# A minibinder against the core-binding domain of Aquifex aeolicus aq_aa09

The starting design is a 94-residue minibinder that lays its first helix across a mostly helical face of its target, the core-binding domain of the probable integrase/recombinase aq_aa09 from Aquifex aeolicus. All structures and binding effects described here are computed, and none has been measured.

Target sequence: MEHFIDTYLYELRKVRDEKTIKKKEYLLKHLQDYSEDLPAFDQSEIFSFYEYLKNKNLKETTIRDILKEVRLFYEWLQ

Starting binder: SSELAAQAQLFFKMFLVQMAFKEKPPSEEAIEEFLEEALTPDEVREFAEAGIGAVDEVEDEEEDSEEEKALKKVFLRVMKKVLARKAKRIAAAQ

Along binder helix 1, Leu10, Phe11, Met14 and Val17 cover a hydrophobic patch formed by target Phe41, Ile46, Phe47, Tyr50 and Leu67. Binder Lys13 also meets target Leu67, Leu16 leans on target Arg71, and Phe21 reaches target Ala40 and Tyr74. Binder Gln18 hydrogen-bonds to target Gln43.

From helix 2, binder Phe34, Glu37 and Ala38 together cover target Gln43 and Phe47. Salt bridges join binder Glu63, in a loop, to target Lys68, and binder Glu68 to target Arg71. Each design below is made from the best one so far, called the template, and compared with it.

## Helix 1 and the acidic loop

Assume p.Leu16Phe + p.Gln18Phe is introduced. Is binding predicted to drop?

Yes, it is predicted to drop sharply. In the template, binder Leu16 rests against target Arg71 and binder Gln18 hydrogen-bonds to target Gln43. Phenylalanine cannot make that bond, and two new rings may crowd the interface. The design has no reliable bound position, however, and neither substitution can be blamed alone.

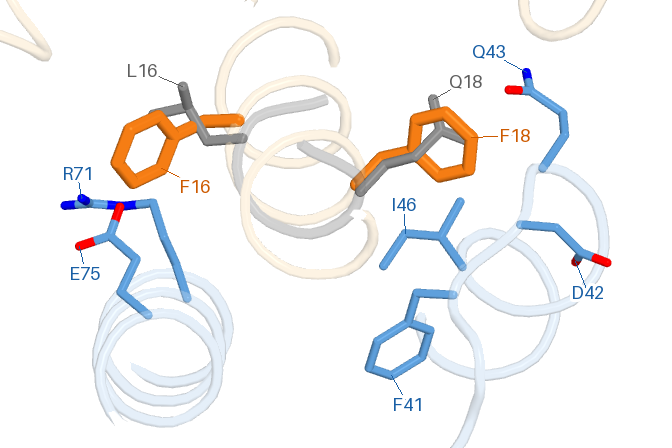
The p.Leu16Phe + p.Gln18Phe design is laid onto the template's pose near target Gln43, Ile46 and Arg71, with old side chains gray, new ones orange and target residues blue. Here and below, any dashes link polar atoms that lie close in one sampled model; some don't hold up in repeat predictions, and the text doesn't count them.

Would you estimate that p.Glu63Asp improves, impairs or maintains binding?

It is predicted to improve binding, and this design becomes the template. Both acids form a salt bridge with target Lys68, so the contacts do not explain the gain. Aspartate is one methylene shorter and may give up less freedom in forming the same pair.

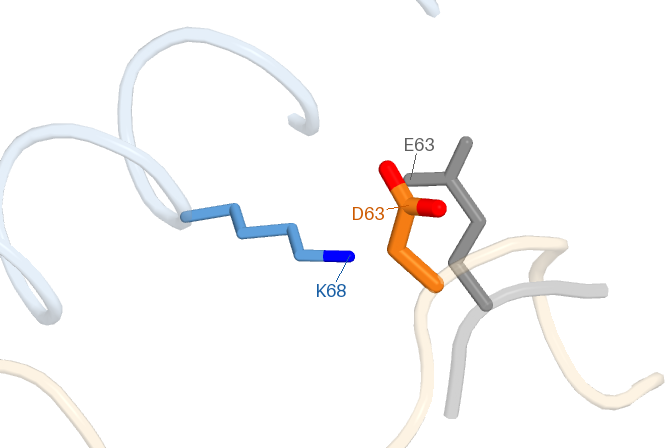
The p.Glu63Asp substitution is shown beside target Lys68.

Could you say whether p.Asp64Met is favourable for binding?

No, it is predicted to be highly unfavourable and is dropped. Binder Asp64 has no lasting target contact in this template, so no lost contact explains why the design cannot be placed with confidence. Trading a charge for a hydrophobic group might disturb the loop next to binder Asp63.

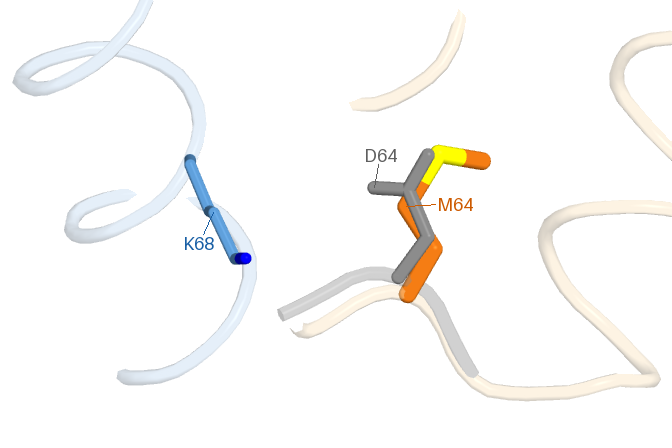
The p.Asp64Met design is overlaid on the template's pose near target Lys68.

## Helices 1 and 2 across the target face

Is p.Leu16Phe + p.Phe34Thr neutral as far as binding goes?

No, it is predicted to be very detrimental, and the template stays. Binder Leu16 normally meets target Arg71, while binder Phe34 lies against target Gln43 and Phe47. The new design finds no dependable pose. Threonine is small and a poor helix former, so it may weaken helix 2's packing, but p.Leu16Phe has now appeared in two large losses and could also be responsible.

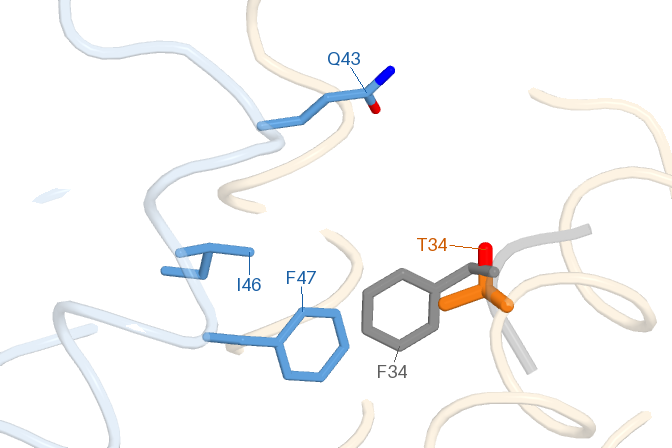
The p.Phe34Thr substitution is shown with target Gln43, Ile46 and Phe47.

Assume p.Gln7Met + p.Gln9Glu is introduced. Is binding predicted to drop?

No, it is predicted to stay about level, and the pair is not kept. Binder position 7 holds no steady contact before or after. Binder Glu9 retains the glutamine's packing against target Arg64 and adds a salt bridge. The cost of stripping water from the charges may cancel their attraction: an extra contact need not make a better design.

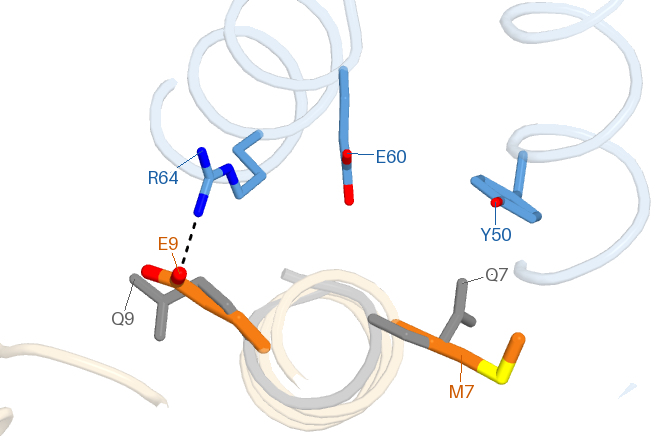
The p.Gln7Met + p.Gln9Glu pair is shown with target Tyr50, Glu60 and Arg64.

Is p.Glu3Asp likely to improve, impair or maintain binding?

It is expected to roughly maintain binding, leaving the template unchanged. Near the start of helix 1, neither acid steadily engages the target, and the charge is conserved.

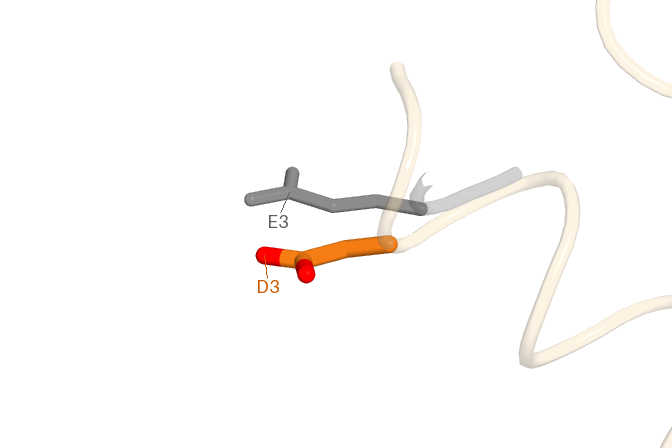
The p.Glu3Asp substitution is shown with no target residue close enough to draw.

Would you call p.Gln18Arg + p.Glu23Asp favourable for binding?

No, the prediction is strongly unfavourable, and neither is retained. In this template binder Gln18 only grazes target Phe41, Asp42, Gln43 and Ile46, while binder Glu23, in a loop, touches target Gln78. No convincing complex emerges after the change. Arginine may be too long for its site, or aspartate too short, but the effects cannot be separated.

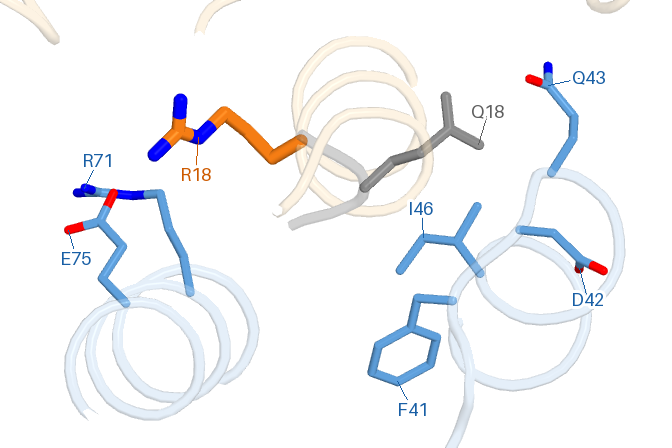
The p.Gln18Arg substitution is overlaid on the template's pose with target Phe41, Asp42, Gln43 and Ile46.

Is p.Glu3Asp + p.Ala20Met neutral for binding?

No, it is predicted to be beneficial, and both substitutions enter the template. Binder Ala20, late in helix 1, packs only against target Arg71, whereas Met20 also reaches target Tyr74 and Glu75. A flexible, nonpolar chain suits an aromatic ring flanked by the aliphatic stems of charged residues. Binder Asp3 merely brushes target Glu60 and is neutral alone, so methionine probably supplies the gain.

Other contacts shift too: binder Gln7 gains a hydrogen bond to target Tyr50, and binder Lys13 now meets target Arg64 and approaches the like charge of target Arg71.

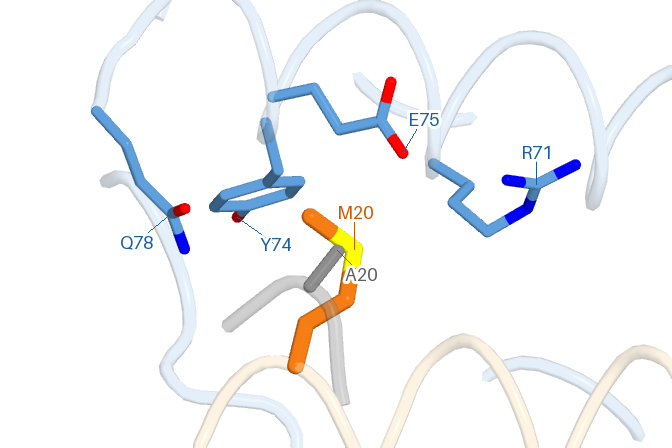
The p.Ala20Met substitution is shown among target Arg71, Tyr74, Glu75 and Gln78.

Suppose p.Gln18Lys + p.Glu37Tyr is introduced. Is binding predicted to drop?

Yes, a steep fall is predicted, so the template stands. Beforehand, binder Gln18 touches target Ile46 and binder Glu37 touches target Gln43. Afterwards the binder's placement is uncertain. A charge beside the hydrophobic isoleucine could be costly, as could a bulky ring on helix 2.

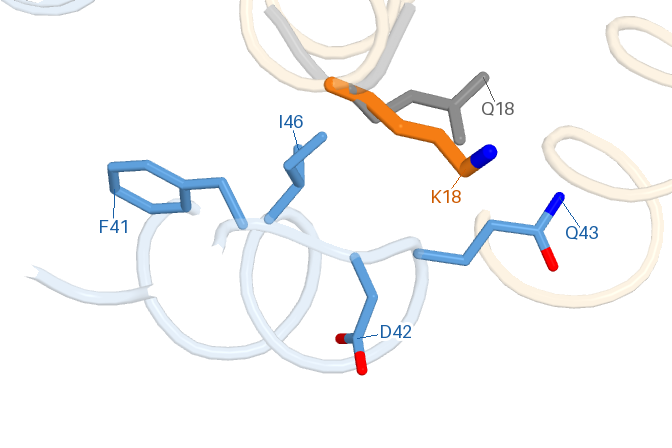
The p.Gln18Lys substitution is shown with target Phe41, Asp42, Gln43 and Ile46.

Would you expect p.Ala6Gln + p.Met20Arg to improve, impair or maintain binding?

It is predicted to impair binding severely and is set aside. Binder Ala6 scarcely reaches target Glu60, while binder Met20 lies against target Arg71, Tyr74 and Glu75. Arginine there would bring a second positive charge near target Arg71. That is a plausible cause, but there is no trustworthy pose to inspect, and binder Gln6 may contribute.

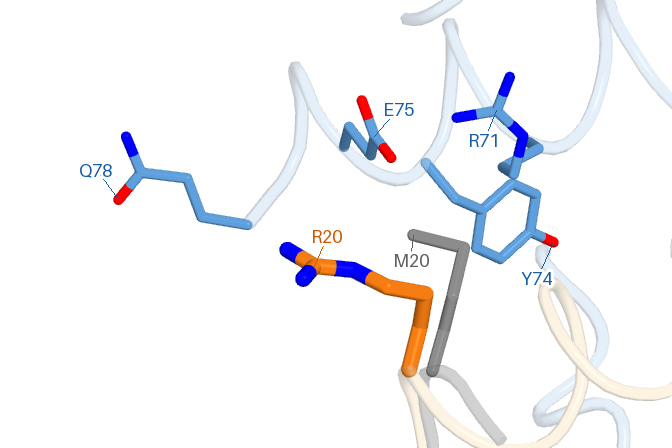
The p.Met20Arg substitution is shown with target Arg71, Tyr74, Glu75 and Gln78.

## Around target Gln43 and Lys68

Could you say whether p.Gln18Phe + p.Asp63Glu favours binding?

No, it is predicted to be unfavourable and is not adopted. Binder Phe18 rests on target Asp42 and Gln43, where the glutamine rests on target Ile46. Binder Glu63 keeps the salt bridge to target Lys68 and also packs against it. Because this undoes an earlier beneficial substitution, the loss cannot simply be assigned to the ring.

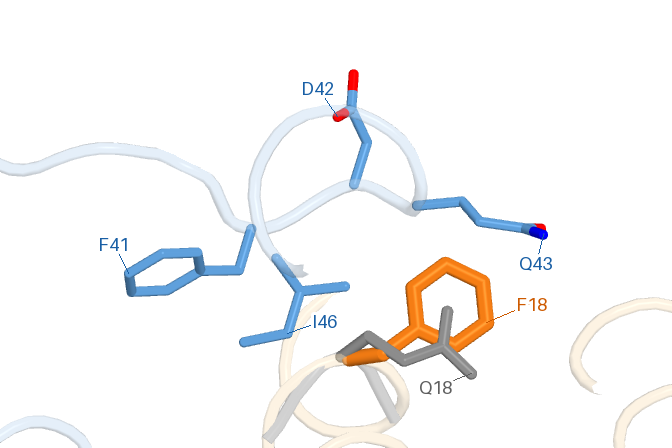
The p.Gln18Phe substitution is shown beside target Phe41, Asp42, Gln43 and Ile46.

Is p.Phe34Tyr + p.Glu61Asp a neutral change for binding?

No, it is predicted to be highly detrimental, and the template is kept. Binder Phe34 covers target Gln43 and Phe47, and binder Glu61, in the loop, pairs with target Arg64 while lying near the like-charged target Asp65. The design yields no reliable complex. A poorly accommodated hydroxyl or a shortened reach to the arginine might explain why such conservative changes cost so much.

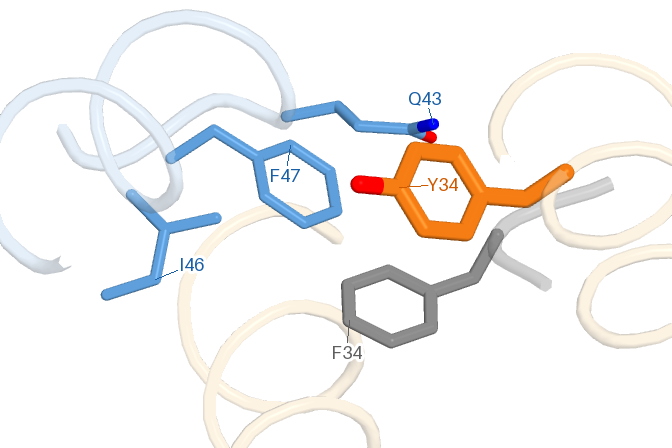
The p.Phe34Tyr substitution is laid onto the template's pose near target Gln43, Ile46 and Phe47.

Assume p.Gln18Tyr + p.Phe21Ile is introduced. Is binding predicted to drop?

Yes, the predicted drop is large, and the pair is discarded. In the template, binder Gln18 meets target Ile46 and binder Phe21 sits among target Ala40, Phe41 and Tyr74. Isoleucine may fill that aromatic site poorly, while tyrosine adds bulk one turn away. With no well-defined pose, both remain possibilities.

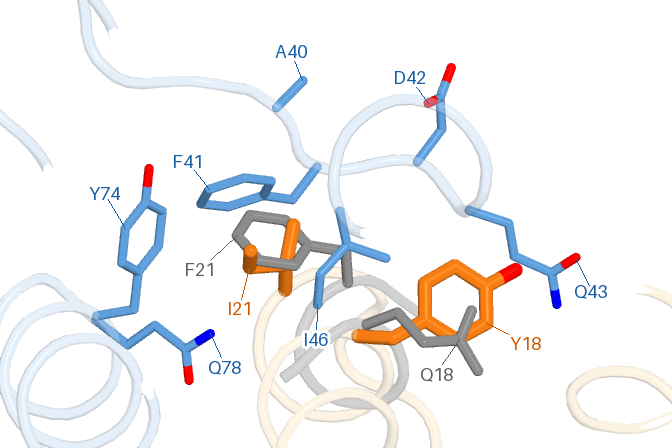
The p.Gln18Tyr + p.Phe21Ile pair is shown with target Ala40, Phe41, Ile46 and Tyr74.

Would you estimate that p.Glu33His + p.Ala38Phe improves, impairs or maintains binding?

It is expected to impair binding greatly, so nothing carries forward. On helix 2, binder Glu33 only skims target Gln43, but binder Ala38 sits directly against target Phe47. A ring in place of that methyl group could push the helices apart, although the design cannot be placed reliably and the histidine is not tested alone.

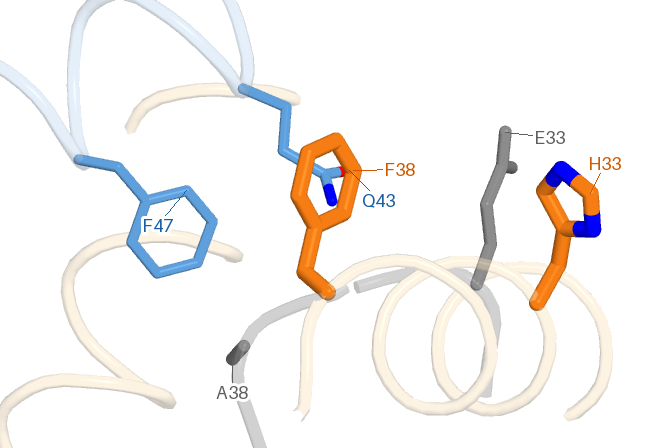
The p.Glu33His + p.Ala38Phe design is overlaid on the template's pose beside target Gln43 and Phe47.

## Along the contact face of helix 1

Would you call p.Gln7His + p.Lys13Gln favourable for binding?

Yes, it is predicted to be strongly favourable, and this design becomes the template. Binder Lys13 holds a positive charge near target Arg71. Gln13 replaces that likely repulsion with a hydrogen bond to the arginine, keeps the packing against target Leu67, and touches target Lys68 instead of Arg64. Binder His7 hydrogen-bonds to target Glu60, replacing the glutamine's bond to target Tyr50.

Nearby, binder Ala6, Leu10 and Phe11 gain packing with target Thr61, Leu67 and Tyr50 respectively, though binder Glu61 loses its bridge to target Arg64. Relief of repulsion is an attractive explanation, but the credit belongs to the pair.

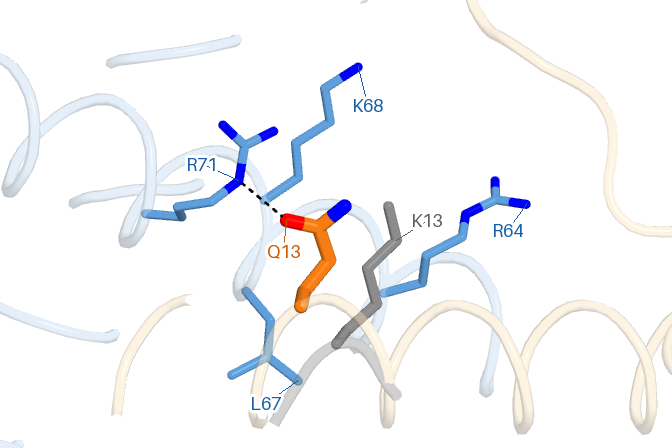
The p.Lys13Gln substitution is shown with target Arg64, Leu67, Lys68 and Arg71.

Is p.Gln18Tyr + p.Asp64Glu neutral as far as binding goes?

No, it is predicted to be detrimental, and the template remains. Binder Tyr18 keeps the contact with target Ile46 and adds target Gln43, which binder Phe34 stops touching. In this template binder Asp64 forms a salt bridge with target Lys68, whereas Glu64 has no steady contact. Either the lost bridge or competition between the rings could account for the result.

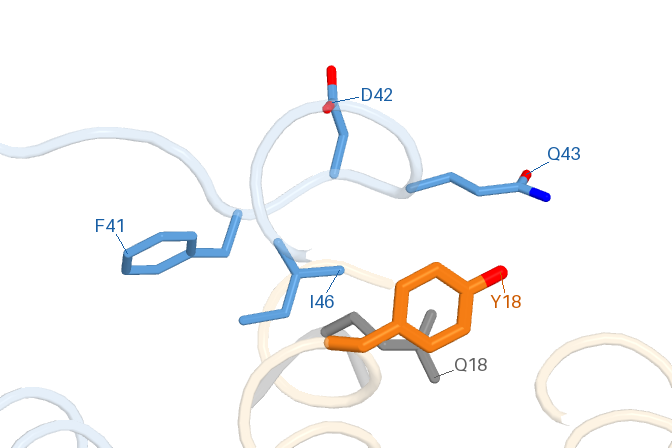
The p.Gln18Tyr substitution is shown with target Phe41, Asp42, Gln43 and Ile46.

Suppose p.Met14Trp + p.Met20Arg is introduced. Is binding predicted to drop?

Yes, it is predicted to drop a long way, and neither is kept. Binder Met14 spans target Ile46, Phe47, Tyr50 and Leu67, but the larger, rigid tryptophan retains only the aromatic partners. Binder Arg20 touches target Glu75 and hydrogen-bonds to target Gln78, yet loses methionine's packing against target Arg71 and Tyr74. Both sites appear to suit a flexible nonpolar chain, though neither substitution is isolated.

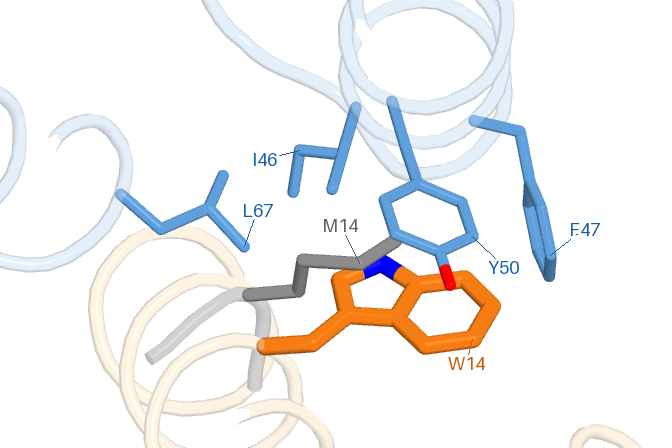
The p.Met14Trp substitution is shown with target Ile46, Phe47, Tyr50 and Leu67.

## The whole interface

The best design carries p.Glu3Asp + p.Gln7His + p.Lys13Gln + p.Ala20Met + p.Glu63Asp. It is predicted to bind far better than the starting design, and its interface is modelled with confidence.

Final binder: SSDLAAHAQLFFQMFLVQMMFKEKPPSEEAIEEFLEEALTPDEVREFAEAGIGAVDEVEDEEDDSEEEKALKKVFLRVMKKVLARKAKRIAAAQ

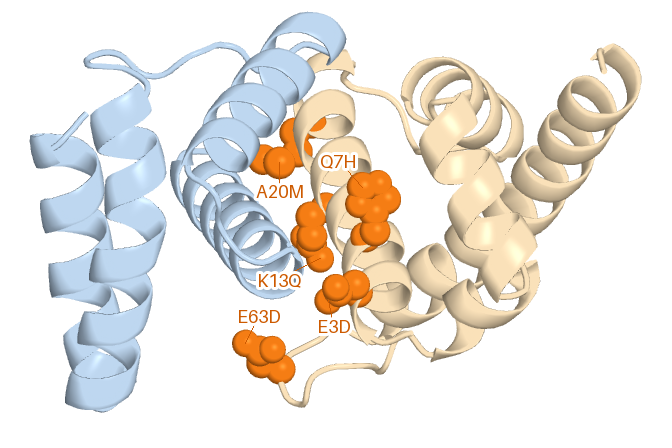
The final complex is shown with the target pale blue, the binder pale orange and the side chains that differ from the start as orange spheres.

The predictions favour a hydrophobic stripe along binder helix 1. Leu10, Phe11, Met14 and Val17 cover the patch around target Ile46, Tyr50 and Leu67, and a flexible Met20 and aromatic Phe21 extend that cover to target Tyr74. On helix 2, they favour keeping phenylalanine at 34 and a small residue at 38 against target Phe47.

Around this core, the favoured design has a neutral hydrogen-bonding side chain at binder position 13 facing target Arg71, together with histidine at 7 facing target Glu60. Acids at binder positions 61, 63 and 64 pair with target Lys68, with aspartate preferred at 63 and worth retaining at 64, while binder Glu68 pairs with target Arg71.

The predictions argue against methionine at binder position 64. Less directly, since these changes appear only in pairs, they discourage aromatic or positive residues at 18, arginine at 20, positive charge at 13, larger side chains at 14, 16 and 38, and replacing the phenylalanines at 21 and 34.